Biochemist: The target is a Bacillus acetyltransferase of the GNAT family: MYFCECLNDSNLPSTPIHETIKLASLDDIERIMKLRSDIAEFPAANESEKMLRQAIETNTGRTYYIEKDGAIIASSSTSAENSLSAMVVGVCTHPNHRGNGYASLILQKMIQDFTNEGRTLCLFYNNPAAGRIYKRLGFKDIGMWTMYR

The starting design is a 69-residue minibinder: MTKEELIEKNLINAYDVLENLVKRGYSKELILSRLINAMEFQFQEAGIEHSYEEVKKIMEDLYDEYMKQ

How does it sit?

Structural biologist: Every structure and outcome here is predicted, with no binding measurements behind it. Two binder helices lie across target strands and loops. The first follows the target's D141 to Y148, while the second reaches its F3, E5 and the stretch from S79 to M87. Both touch target W145.

Biochemist: Each round mutates the parent, the best design so far. What impact does Q42→R have on binding?

Structural biologist: Predicted binding strength decreases. On helix 2, arginine keeps glutamine's contact with target M147 and its hydrogen bond to the Y148 backbone, but stops packing against Y148. The longer, charged side chain may fit less neatly.

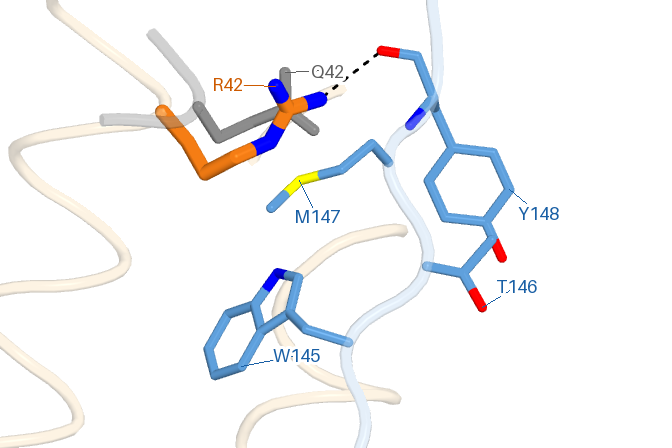
Q42→R beside target M147 and Y148, with the old side chain gray, the new one orange and target residues blue. Dashes in these pictures mark polar contacts in a single prediction; the text follows the consensus of the predictions, so the two can differ.

Biochemist: Does N20→K damage binding?

Structural biologist: No, modelled binding is stable. This helix 1 position trades a hydrogen bond to the target's I142 backbone for packing against that residue, apparently an even exchange. The parent stays.

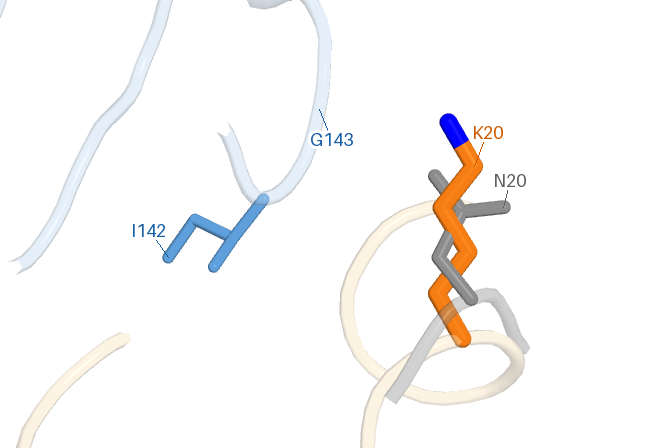
N20→K near target I142 and G143.

Biochemist: Does N10→Y/A38→L weaken or strengthen the association?

Structural biologist: It weakens it greatly in the prediction, leaving no reliable placement of the binder. In the parent, N10 hydrogen-bonds to target W145, and A38 nestles against target F3, F124 and W145. Larger side chains could crowd that tryptophan, but neither mutation can be blamed individually.

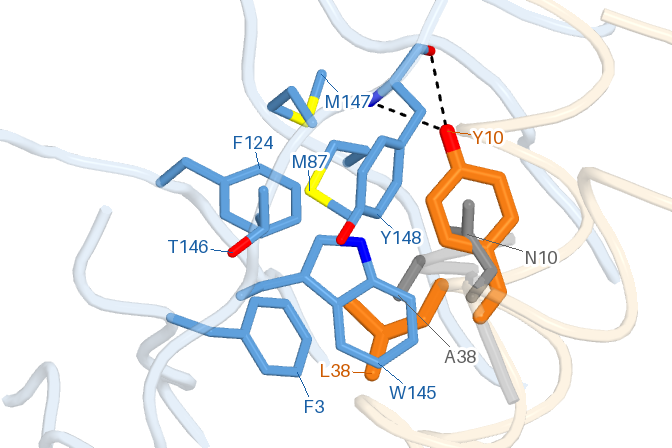
N10→Y/A38→L around target F3, F124 and W145.

Biochemist: What is the effect of Q42→F?

Structural biologist: Computed binding is essentially unaffected, so the parent stands. The ring gives up the contacts with target Y148 and lies against the target's M1, F124, W145 and M147. Hydrophobic packing plausibly makes up for the lost hydrogen bond.

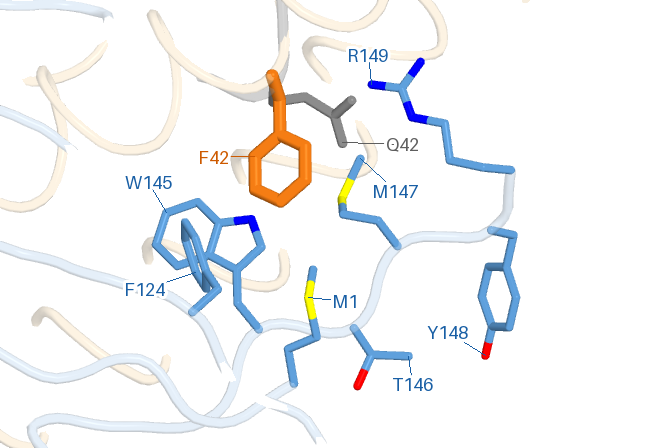
Q42→F among target M1, F124, W145, M147 and Y148.

Biochemist: Does M1→L/R24→A harm binding?

Structural biologist: No, predicted binding holds about level, and the parent is kept. At the binder's N-terminus, leucine touches target Y148 as methionine does. On helix 1, alanine loses arginine's hydrogen bond to the target's D141 backbone. New hydrogen bonds from binder E40 and Q44 may compensate.

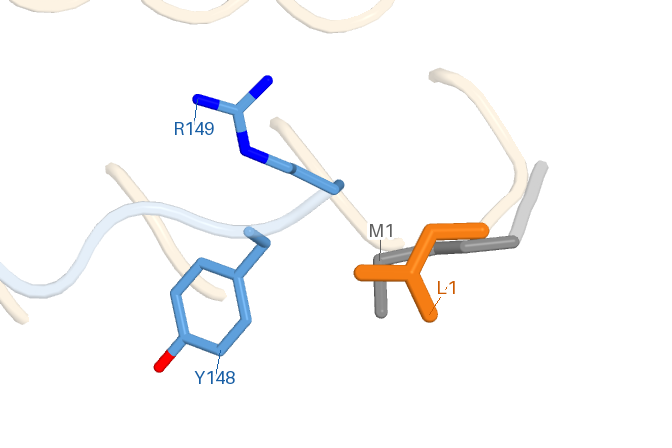
The M1→L part of M1→L/R24→A, beside target Y148 and R149.

Biochemist: Is the association weaker or stronger with S33→G?

Structural biologist: Weaker, by prediction. Serine on helix 2 rests against target L84, whereas glycine hardly reaches it. Glycine also tends to destabilize helices, which may add to the cost.

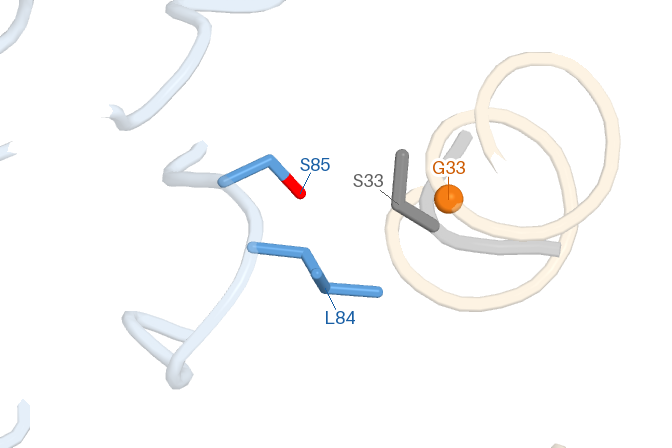
S33→G opposite target L84 and S85.

Biochemist: How does S33→A affect binding?

Structural biologist: Predicted strength increases, making this the new parent. Alanine keeps the contact with target L84, and binder R34 gains a hydrogen bond to target S85. A helix-favoring methyl group probably suits the neighboring leucine better than a hydroxyl does.

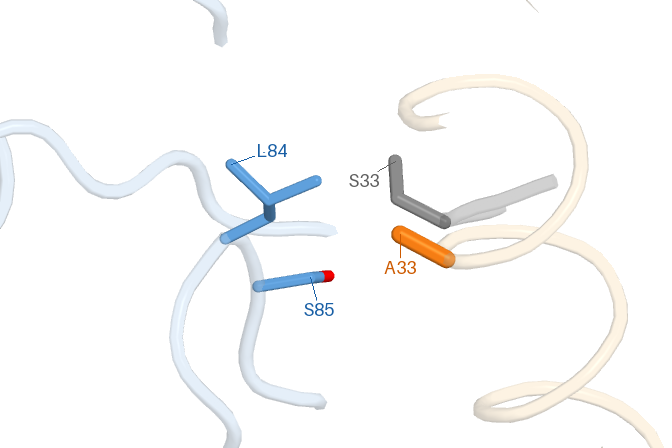
S33→A opposite target L84 and S85.

Biochemist: Does N37→S hurt binding?

Structural biologist: No, modelled binding improves, and the mutation carries forward. Serine on helix 2 gives up asparagine's packing against target A86 and C122, keeps the hydrogen bonds to the target's A80 backbone and S85, and adds one to its N82. The binder's A33 backbone also bonds to N82, suggesting that the shorter side chain lets this target loop settle closer.

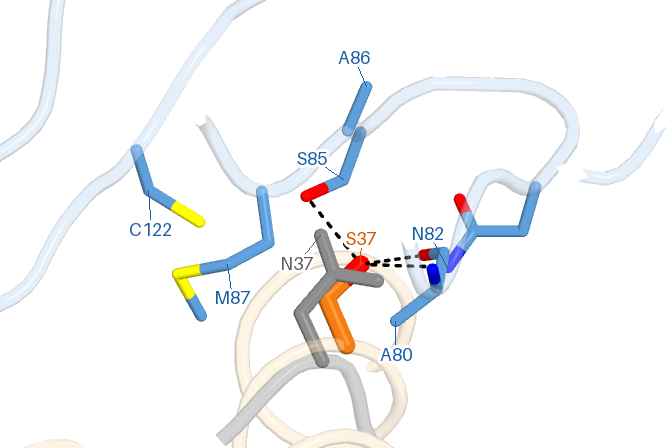
N37→S among target A80, N82, S85, A86 and C122.

Biochemist: Does R24→L loosen or tighten the association?

Structural biologist: It is predicted to loosen it sharply. In this parent, arginine both bonds to the target's D141 backbone and packs against its I142, while leucine makes no lasting target contact. Those losses may matter, though alanine is tolerated alongside M1→L in the earlier parent.

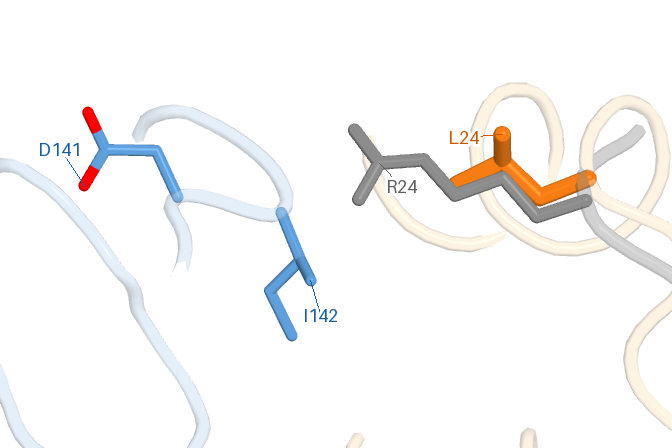
R24→L near target D141 and I142.

Biochemist: What does M39→L/F41→A do to binding?

Structural biologist: Computed strength rises, and both helix 2 mutations join the parent. Position 39 only grazes target W145 with either side chain. Phenylalanine at 41 contacts target M87, V89, F124 and M147, while alanine keeps just M87, and binder E45 now packs against target M147 and R149. Removing the ring may let the helix seat better, but the pair's effects can't be separated.

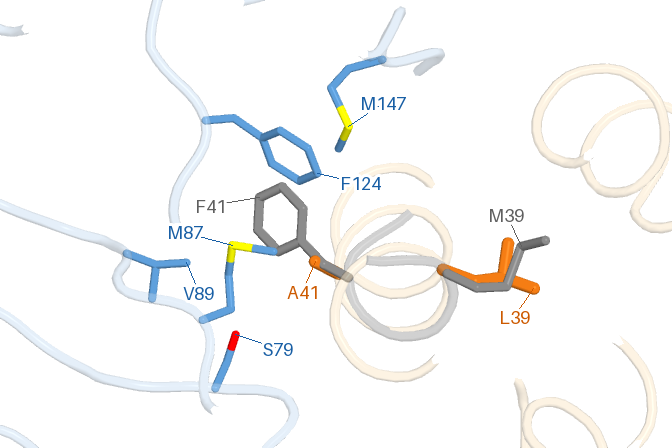
M39→L/F41→A, with target M87, V89, F124 and M147.

Biochemist: Does R24→V impair binding?

Structural biologist: Yes, predicted binding suffers badly. Like leucine, valine loses the hold on target D141 and I142. Since the earlier alanine variant also loses the hydrogen bond, that bond alone can't explain the drop; the parent or the side chain's branching may matter.

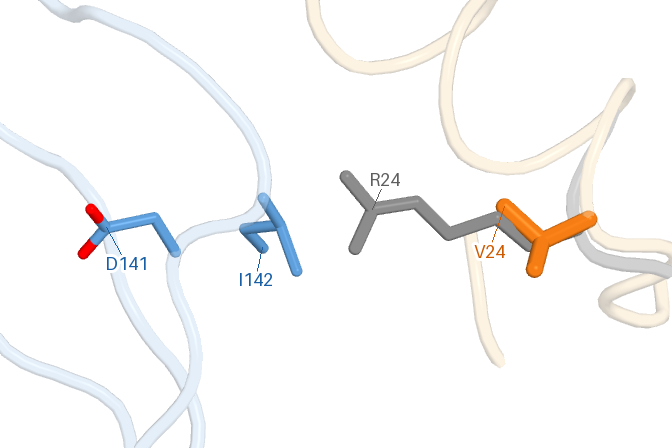
R24→V near target D141 and I142.

Biochemist: Does N20→M weaken or strengthen the association?

Structural biologist: It weakens it in the model. Methionine replaces the backbone hydrogen bond to target I142 with packing, as lysine does at no cost in an earlier parent. Here, however, binder R24 also stops packing against I142, which might explain the difference.

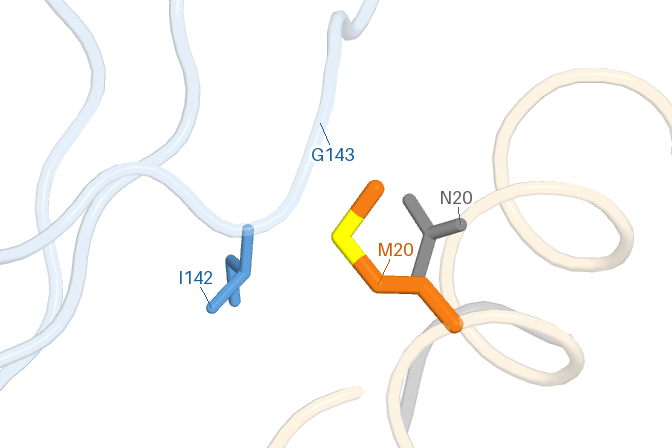
N20→M near target I142 and G143.

Biochemist: What impact does L35→Y have?

Structural biologist: Predicted strength falls steeply. Both side chains touch target W145 from helix 2, but with tyrosine, binder R34 loses target F3 and S85, and binder L30 loses target L84. Despite some new contacts, the bulkier ring seems to shift the helix unfavorably.

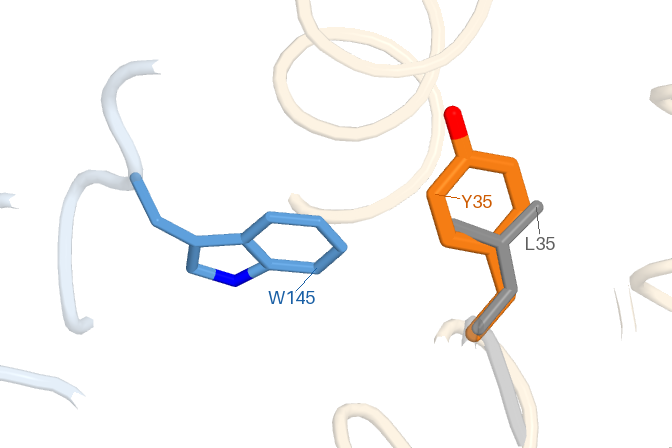
L35→Y beside target W145.

Biochemist: Does E40→R/A46→Q damage binding?

Structural biologist: Yes, severely, according to the prediction. Both helix 2 positions go from marginal contact to hydrogen bonding with the target backbone, R40 at E81 and Q46 at Y148, and R40 packs against target A80. Meanwhile, binder V17 and R24 lose target I142, and binder L30 loses target L84. The new bonds may come at the expense of that packing, with neither mutation singled out.

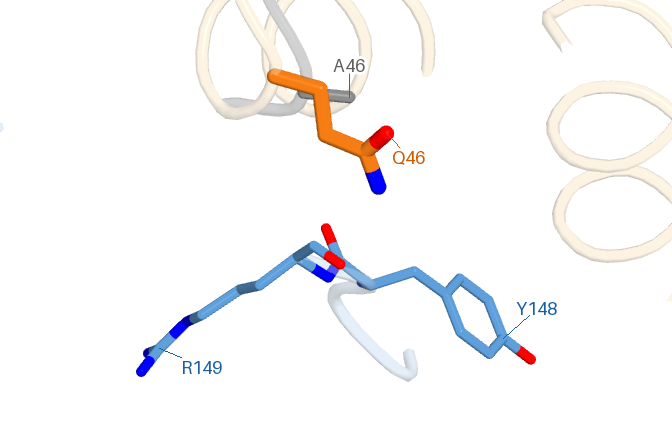
The A46→Q part of E40→R/A46→Q, beside target Y148 and R149.

Biochemist: Is the association weaker or stronger with S37→I?

Structural biologist: Computed to be weaker. Isoleucine packs against target A80, A86, M87 and C122, but cannot make serine's side-chain hydrogen bonds, and the links to target N82, S85 and the A80 backbone go. This pocket appears to prefer a small polar group.

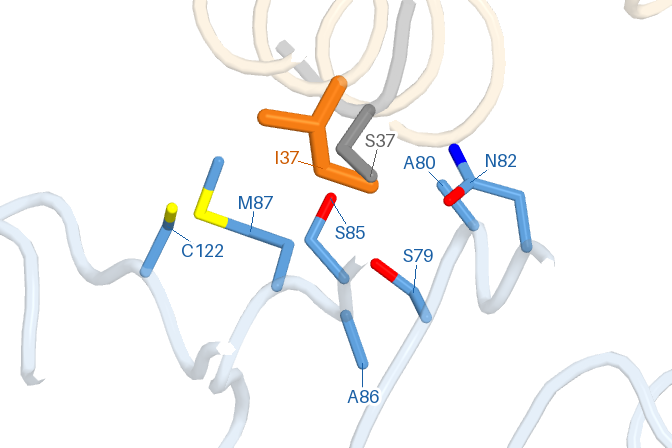
S37→I among target A80, N82, S85, A86, M87 and C122.

Biochemist: How does Y26→K affect binding?

Structural biologist: Predicted strength drops greatly. From the loop between helices 1 and 2, tyrosine packs against target E5 and hydrogen-bonds to it. Lysine only brushes target E5 and L7, so a complementary charge seems a poor substitute for a well-placed ring and hydroxyl.

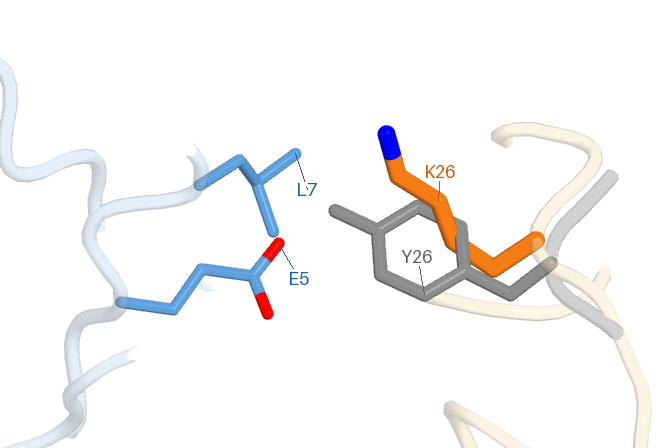
Y26→K near target E5 and L7.

Biochemist: Does L30→M/A38→V harm binding?

Structural biologist: Yes, modelled binding suffers heavily, and no dependable pose emerges. On the parent's helix 2, L30 contacts target L84, and A38 sits against target F3 and W145. Both pairs that enlarge A38 lose the pose, hinting at limited room, though neither isolates it.

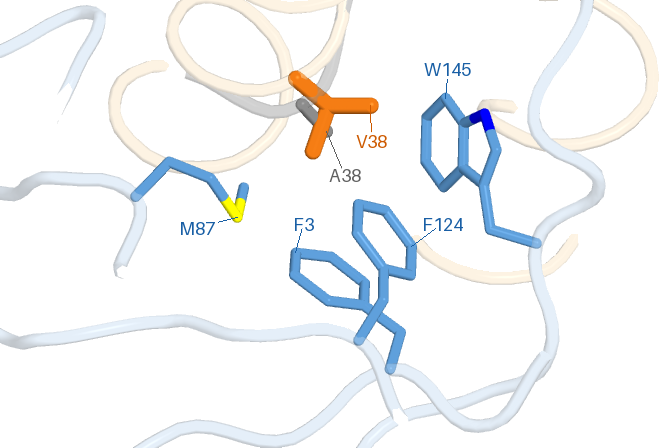
The A38→V part of L30→M/A38→V, among target F3, M87, F124 and W145.

Biochemist: Which design comes out best?

Structural biologist: The one carrying S33→A/N37→S/M39→L/F41→A, with a confidently modelled interface and far better predicted binding than the start: MTKEELIEKNLINAYDVLENLVKRGYSKELILARLISALEAQFQEAGIEHSYEEVKKIMEDLYDEYMKQ

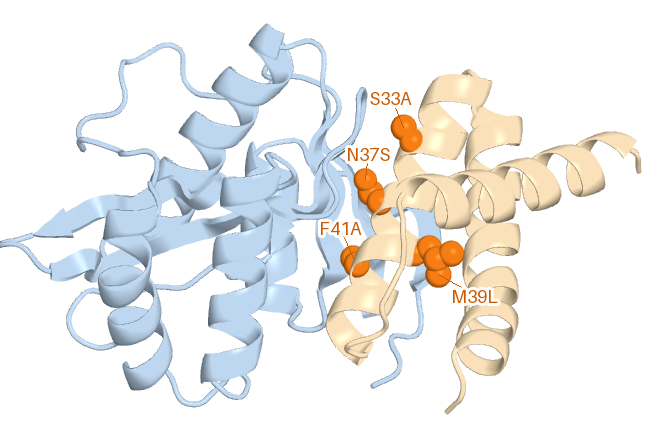
The final complex, with the target pale blue, the binder pale orange and side chains that differ from the start as orange spheres.

Biochemist: What does this target want from a binder?

Structural biologist: The predictions favor close packing around target W145, supplied by binder N10, N13, A14, V17, L35 and A38. Binder Y26 and R34 engage target E5, through a hydrogen bond and a salt bridge respectively, although R34 is never varied. Arginine is preferred at 24, against target D141 and I142. Along helix 2, small side chains do well: alanine at 33, serine at 37 for hydrogen bonding, and alanine at 41 together with leucine at 39. Position 20 accepts asparagine or lysine, and 42 glutamine or phenylalanine.

The predictions disfavor methionine at 20, leucine or valine at 24, lysine at 26, glycine at 33, tyrosine at 35, isoleucine at 37 and arginine at 42. Extra bulk at 38, and the E40→R/A46→Q pair, also look risky. On this surface, added contacts seem worth little if they disturb how the helices sit.